The target is TsaB from Bacteroidota, a subunit of the complex that adds a threonylcarbamoyl group to tRNA. Its binding site is mostly helical, mixing nonpolar patches with polar and charged side chains.

Target sequence: MAIILNIDTAGNTASICVAKDAIAVAVAENPQQQDHAAWMHGAIENLLWQENLQFHDIEAVAVSNGPGSYTGLRVGLSAAKGYCYALNIPLITLPTLRIMAEVHKDESVDFICPMIDARRMEVYMAVYDQEYRLLQEPEAVILEENSLSKWTAQGRIVVSGSGADKASHILTAENVLFSNIKASAINMSGLAESAFIRKEWANLAYTEPFYLKEFFHTGR

Starting minibinder, 85 residues: MKLDIKLFGDEELNPEESILYDVVIEVVKRDPKTGEPIDVEAFAAEIRKGIIENPELRKKIIEELKKKFPDYDDIFLIPLGPAKQ

Predicted starting complex, target first:
Amino acid sequence: MAIILNIDTAGNTASICVAKDAIAVAVAENPQQQDHAAWMHGAIENLLWQENLQFHDIEAVAVSNGPGSYTGLRVGLSAAKGYCYALNIPLITLPTLRIMAEVHKDESVDFICPMIDARRMEVYMAVYDQEYRLLQEPEAVILEENSLSKWTAQGRIVVSGSGADKASHILTAENVLFSNIKASAINMSGLAESAFIRKEWANLAYTEPFYLKEFFHTGR
Amino acid sequence: MKLDIKLFGDEELNPEESILYDVVIEVVKRDPKTGEPIDVEAFAAEIRKGIIENPELRKKIIEELKKKFPDYDDIFLIPLGPAKQ
Repeated sequence: MAIILNIDTAGNTASICVAKDAIAVAVAENPQQQDHAAWMHGAIENLLWQENLQFHDIEAVAVSNGPGSYTGLRVGLSAAKGYCYALNIPLITLPTLRIMAEVHKDESVDFICPMIDARRMEVYMAVYDQEYRLLQEPEAVILEENSLSKWTAQGRIVVSGSGADKASHILTAENVLFSNIKASAINMSGLAESAFIRKEWANLAYTEPFYLKEFFHTGR
Repeated sequence: MKLDIKLFGDEELNPEESILYDVVIEVVKRDPKTGEPIDVEAFAAEIRKGIIENPELRKKIIEELKKKFPDYDDIFLIPLGPAKQ
């Protein structure tokens, strides 16, 4: 039961939200390719004003920790650390793939496969079951027609995220569903509250993002 | 991480102006060709309200920060309100 600031700058569209007791009550997105660093602090101040809150009412800051682009992740994590140090509150990091998977929490599927687009035919992906247990660890995959056959043999799998369009041209099995639903900081709200209750804090001094380029090898 | 910032002219501040604010200081390095951020760091500081609200004193703080962060192009001061004390 906390007031948590959620920051997601891992993708092309940045978003922030203020959540009370796991429910997003104010949300903002950077609507264009504006400089996220210049945009974010004014946007946060405005969300707090909308909710008649002050910065010191924030009890934790949650951040999408990657994978993603260096610049986007650095902007979000650096701002979050600054707020945490200044306000003396905990930092919570959440995996970007897990946040992406959260958009499907009410869907009737057996598996959830968030995918982040990479160069060529590669994606960075993971597989979760409907209870969000991690079945396939995050990894870079060169997509082939049979890349998800282990899962399609067992049930229906939804594919979403920036990699889904690429995957839709390659993955042809009938049990693969493609979603264009996009995650945002709203999808961090429940995850951040759960981490707050369990006191699952990140180390402010040593936390670093997971950069996308570190997970991909050259060529196919 | 917290920065220790020396204040100029703070003995001339009245009690209201002497209230310490928690502040986030953000420094941004930009690509000289595109203007896009290529590195961002943020720090915590406590700065007196009268300093933040005085353009000349605020300018002096930014000048000192530029000496500390000579490789960064932009410096933002984000006041968060009165410090808890």

All structures here come from models, and every outcome is predicted from those modelled interfaces rather than measured.

Three binder strands meet the site. On the first, V24 rests against target G82 and Y83, and E26 hydrogen-bonds to target H41. The second runs along target R74, S78 and Y85. On the third, L80 nestles among target F55, Y83 and L87. Each round edits the working design, the best binder so far.

Problem 1. What do E26H, P37E, E41K and I78V do to the starting design?

Solution. Predicted binding is essentially unchanged, so the starting design stays. H26 keeps the hydrogen bond to target H41 and adds one to target S78. Loop residue E37 bonds to the backbone of target H36, A37 and A38, but brings its negative charge near target D35. Gains and costs may cancel.

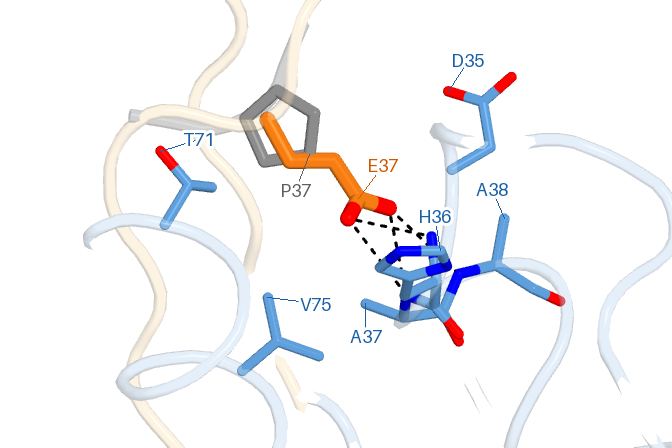
P37E near target D35, H36, A37 and T71, with the old side chain gray, the new one orange and target residues blue. These views use one predicted model apiece and draw its polar contacts as dashes; the discussion ignores those that don't recur across predictions.

Problem 2. How does the binder fare with A44W, L80I and K84N?

Solution. It is a far poorer predicted binder, and the edits are dropped. No reliable pose emerges. A44 lay against target Y85 and A86, where tryptophan may not fit, but the changes at the L80 patch and at K84, which touched target H56, could also contribute.

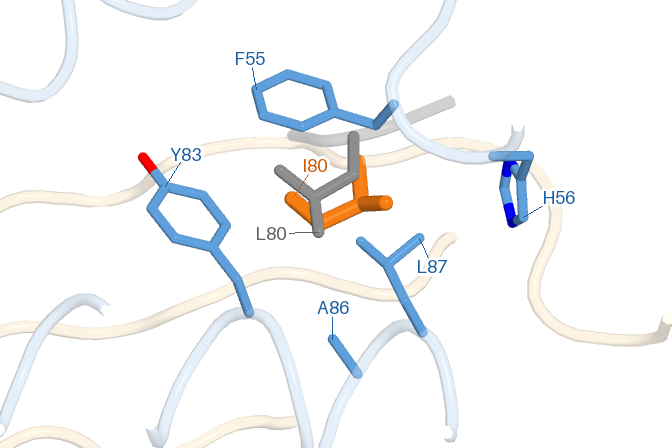
L80I beside target F55, Y83 and L87.

Problem 3. What follows from M1Q, E26K and V40A?

Solution. The modelled interaction gets much weaker, and the starting design remains. K26 still bonds to target H41, but the binder shifts. A40 retains only its packing on target V75, losing the backbone hydrogen bonds to target R74 and S78. Binder P37 also loses its bond to target T71. No single edit can be blamed.

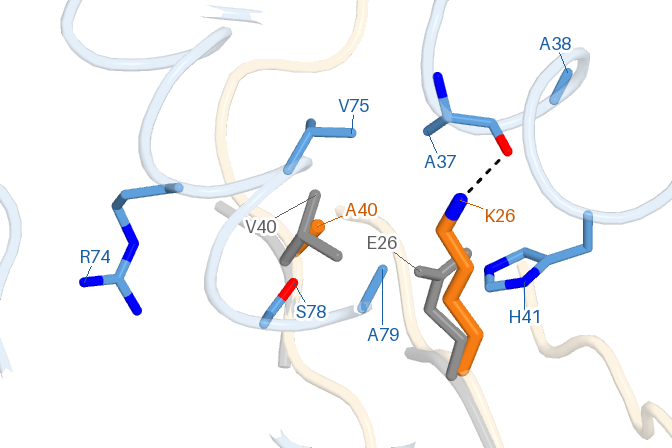
E26K and V40A with target H41, R74, V75 and S78.

Problem 4. What is the effect of I38L, A42G and A44G on the second strand?

Solution. This version outperforms the start in silico and becomes the working design. The new residues touch the target only lightly, yet binder M1 gains a backbone hydrogen bond to target Y85. The glycines may let the strand settle closer to the helix bearing target G82 and Y85, though their effect is not isolated.

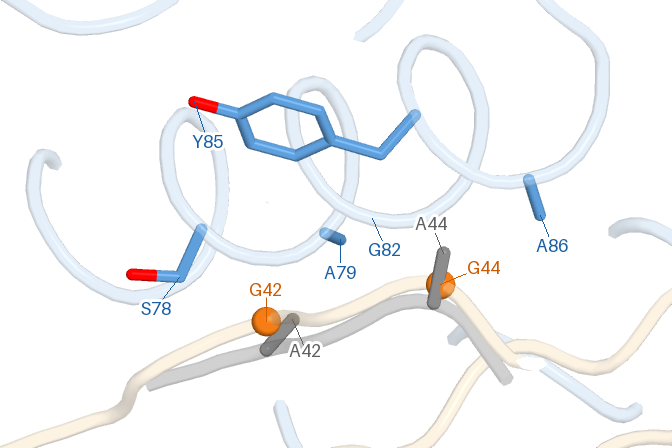
A44G and A42G facing target S78, G82, Y85 and A86.

Problem 5. How do K2R, P37I, V40I and F76K change things?

Solution. The design is predicted to bind more tightly, and all four edits are carried forward. R2 hydrogen-bonds to the backbone of target Y85 and A86, which lysine only brushed, and K76 bonds to the backbone of target A37. I40 packs against target R74, V75 and S78. Together these plausibly outweigh the backbone bonds lost to target T71 and S78.

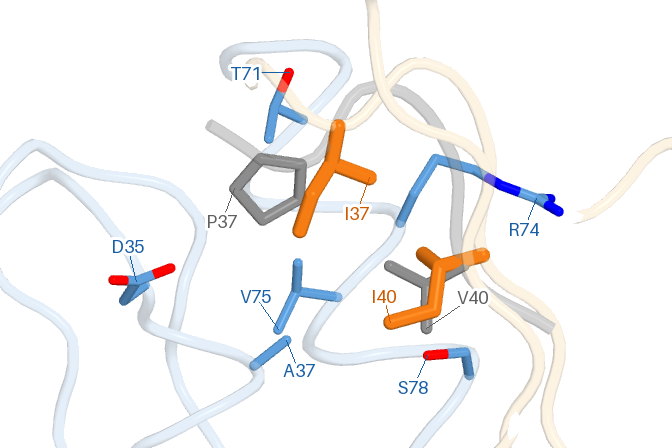
V40I and P37I near target T71, R74, V75 and S78.

Problem 6. Where do R2I, I40V and P82I leave the design?

Solution. It is predicted to bind more weakly, so the edits are discarded. Isoleucine cannot make R2's side-chain hydrogen bonds, and loop position 82 loses its backbone bond to target H56. V40 keeps similar packing and regains a bond to target S78, making the other edits likelier causes.

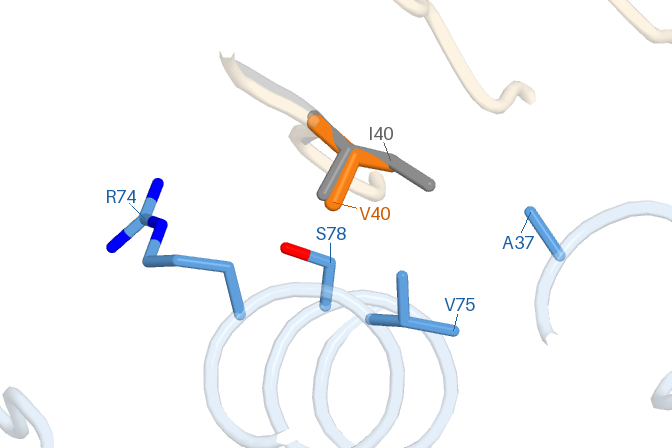
I40V beside target R74, V75 and S78.

Problem 7. What happens with E41Q, F43Y and L57K?

Solution. The design performs about the same in silico and is not adopted. Neutral Q41 gives up a salt bridge with target R74, suggesting that this pairing is dispensable. Y43 only grazes the target, and helix position 57 makes no lasting contact.

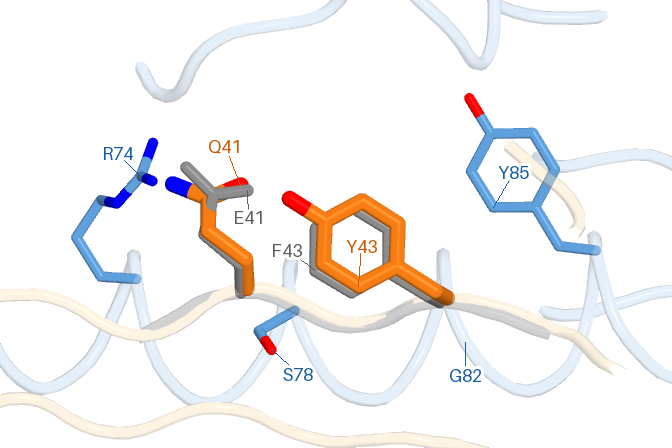
E41Q and F43Y with target R74, S78, G82 and Y85.

Problem 8. What comes of R2E, F43L, I78A and L80F?

Solution. The variant underperforms badly in silico and is set aside. Glutamate cannot donate R2's hydrogen bonds, and binder K76 loses its bond to target A37. F80 still occupies the nonpolar patch and A78 still touches target H41, but their altered sizes may disturb the fit. New bonds to target S78 do not compensate.

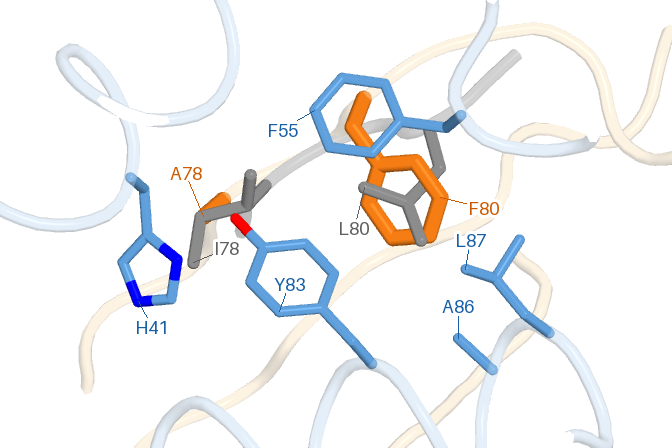
L80F and I78A against target H41, F55, Y83 and L87.

Problem 9. How does the design respond to V24T, E26Q, E41L and I78W?

Solution. Predicted binding holds level, and the working design stays. T24 keeps valine's packing while its hydroxyl adds a bond to the backbone of target G82. That may offset bonds lost to target H41, R74 and A37. Even bulky W78 is accommodated against target H41.

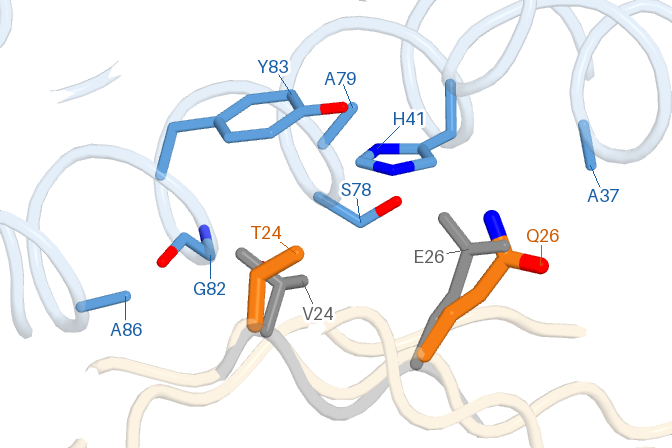
V24T and Q26 from the E26Q edit near target H41, G82 and Y83.

Problem 10. What do V28I, G42A, F43Y and R48K bring?

Solution. The modelled interaction hardly changes, and none is kept. A42 packs on target S78, so a methyl group seems to fit there. The other positions make little or no contact.

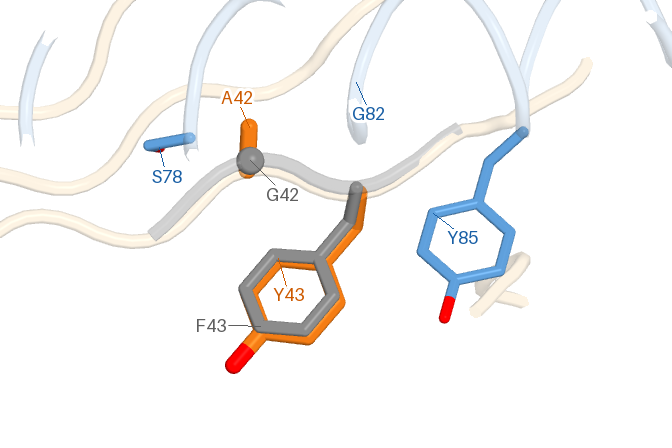
G42A and F43Y alongside target S78, G82 and Y85.

Problem 11. What is the result of L38Y, I40V and E41T?

Solution. This is a poorer predicted binder, so the working design stands. Backbone bonds from binder position 38 to target Y70 and from position 40 to target R74 disappear, along with E41's salt bridge. T41 gains a backbone bond to target S78, but the strand may be less well anchored overall.

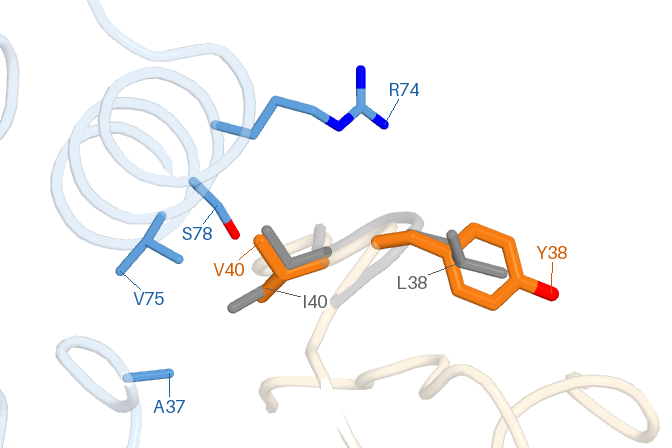
I40V and L38Y near target R74, V75 and S78.

Problem 12. How do E26V, L38I and G44T play out?

Solution. Predicted binding is far weaker, and the edits are dropped. With no dependable pose, contacts cannot explain the result. Threonine may crowd target G82, Y85 and A86, echoing the round with tryptophan at position 44, but the other edits could also matter.

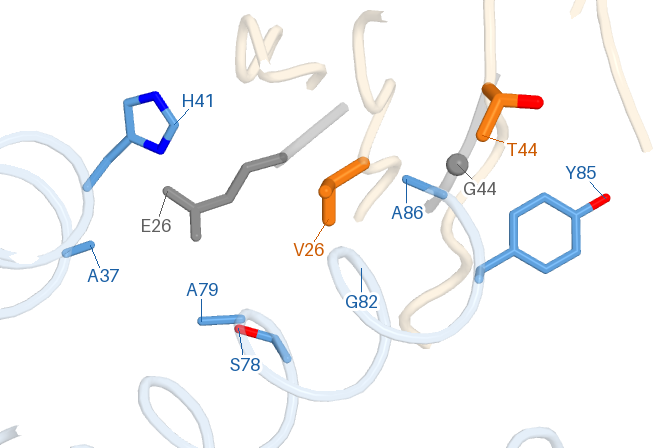
G44T and E26V with target H41, G82, Y85 and A86.

Problem 13. What about D39S, F43Y and A83N?

Solution. The variant is a comparable predicted binder and does not replace the working design. S39 loses the salt bridge with target R74, and binder I40 loses its backbone bond to that residue. The contacts do not reveal why this costs so little.

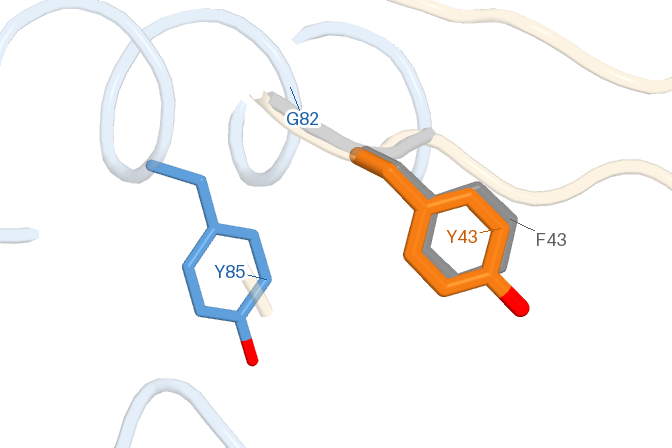
F43Y beside target G82 and Y85.

Problem 14. What follows from I37P, L38I, E41A and G44A?

Solution. The modelled interaction gets weaker, and the edits are not retained. P37 recovers its bond to target T71, but the bond to target Y70 and E41's salt bridge go. A44 packs on target Y85 and A86, while binder M1 and R2 lose contacts with Y85. Its methyl group may push the binder's N-terminus away.

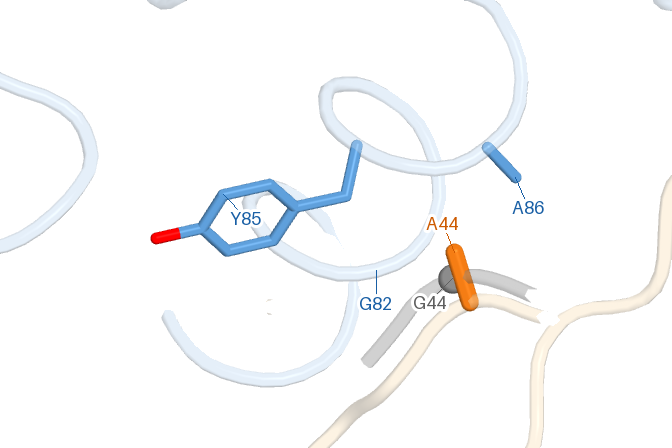
G44A facing target G82, Y85 and A86.

Problem 15. How does the binder fare with E26S, I40A, E41Q and I78V?

Solution. It roughly ties in silico, leaving the working design in place. Bonds to target H41, R74 and A37 vanish, while binder I37 now packs on target V75, perhaps compensating for the smaller A40. Alanine at position 40 is therefore tolerable here, despite its presence in round 3.

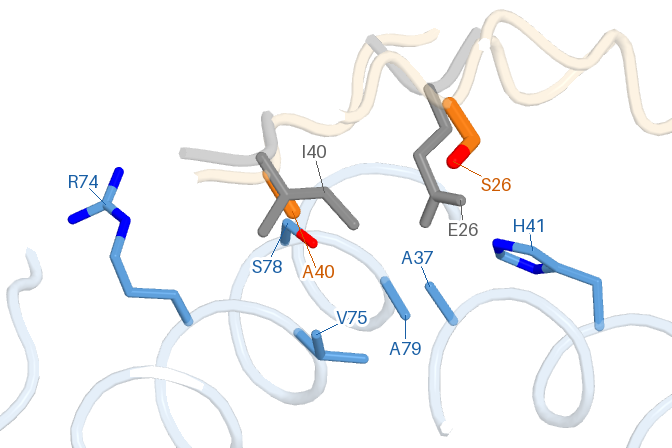
I40A and E26S near target H41, R74, V75 and S78.

The best design comes from round 5 and carries K2R, P37I, I38L, V40I, A42G, A44G and F76K. Its interface is confidently modelled, and it is predicted to bind far more tightly than the start.

Final sequence: MRLDIKLFGDEELNPEESILYDVVIEVVKRDPKTGEILDIEGFGAEIRKGIIENPELRKKIIEELKKKFPDYDDIKLIPLGPAKQ

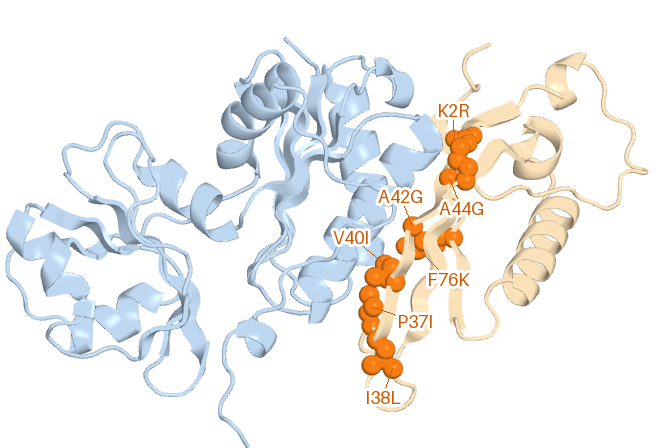
The final complex, with the target pale blue, the binder pale orange and side chains that differ from the start as orange spheres.

For this target, the predictions favor a strand lying close along the helix from Y70 to A86, with glycine at binder position 44, a small residue at 42, and leucine at 38, whose backbone bonds to target Y70. They also favor arginine at 2 to donate hydrogen bonds to the backbone of target Y85 and A86. Nonpolar packing comes from binder L80 against target F55, Y83 and L87, with support from V24, I40 and I78.

Binder E26, D39, E41 and K76 supply polar contacts, but each contact can be lost in some combination without a clear predicted cost. The changes to avoid are enlarging G44 and replacing R2, L38 or L80. Every round that did so is predicted to bind more weakly, although these edits were never tried alone.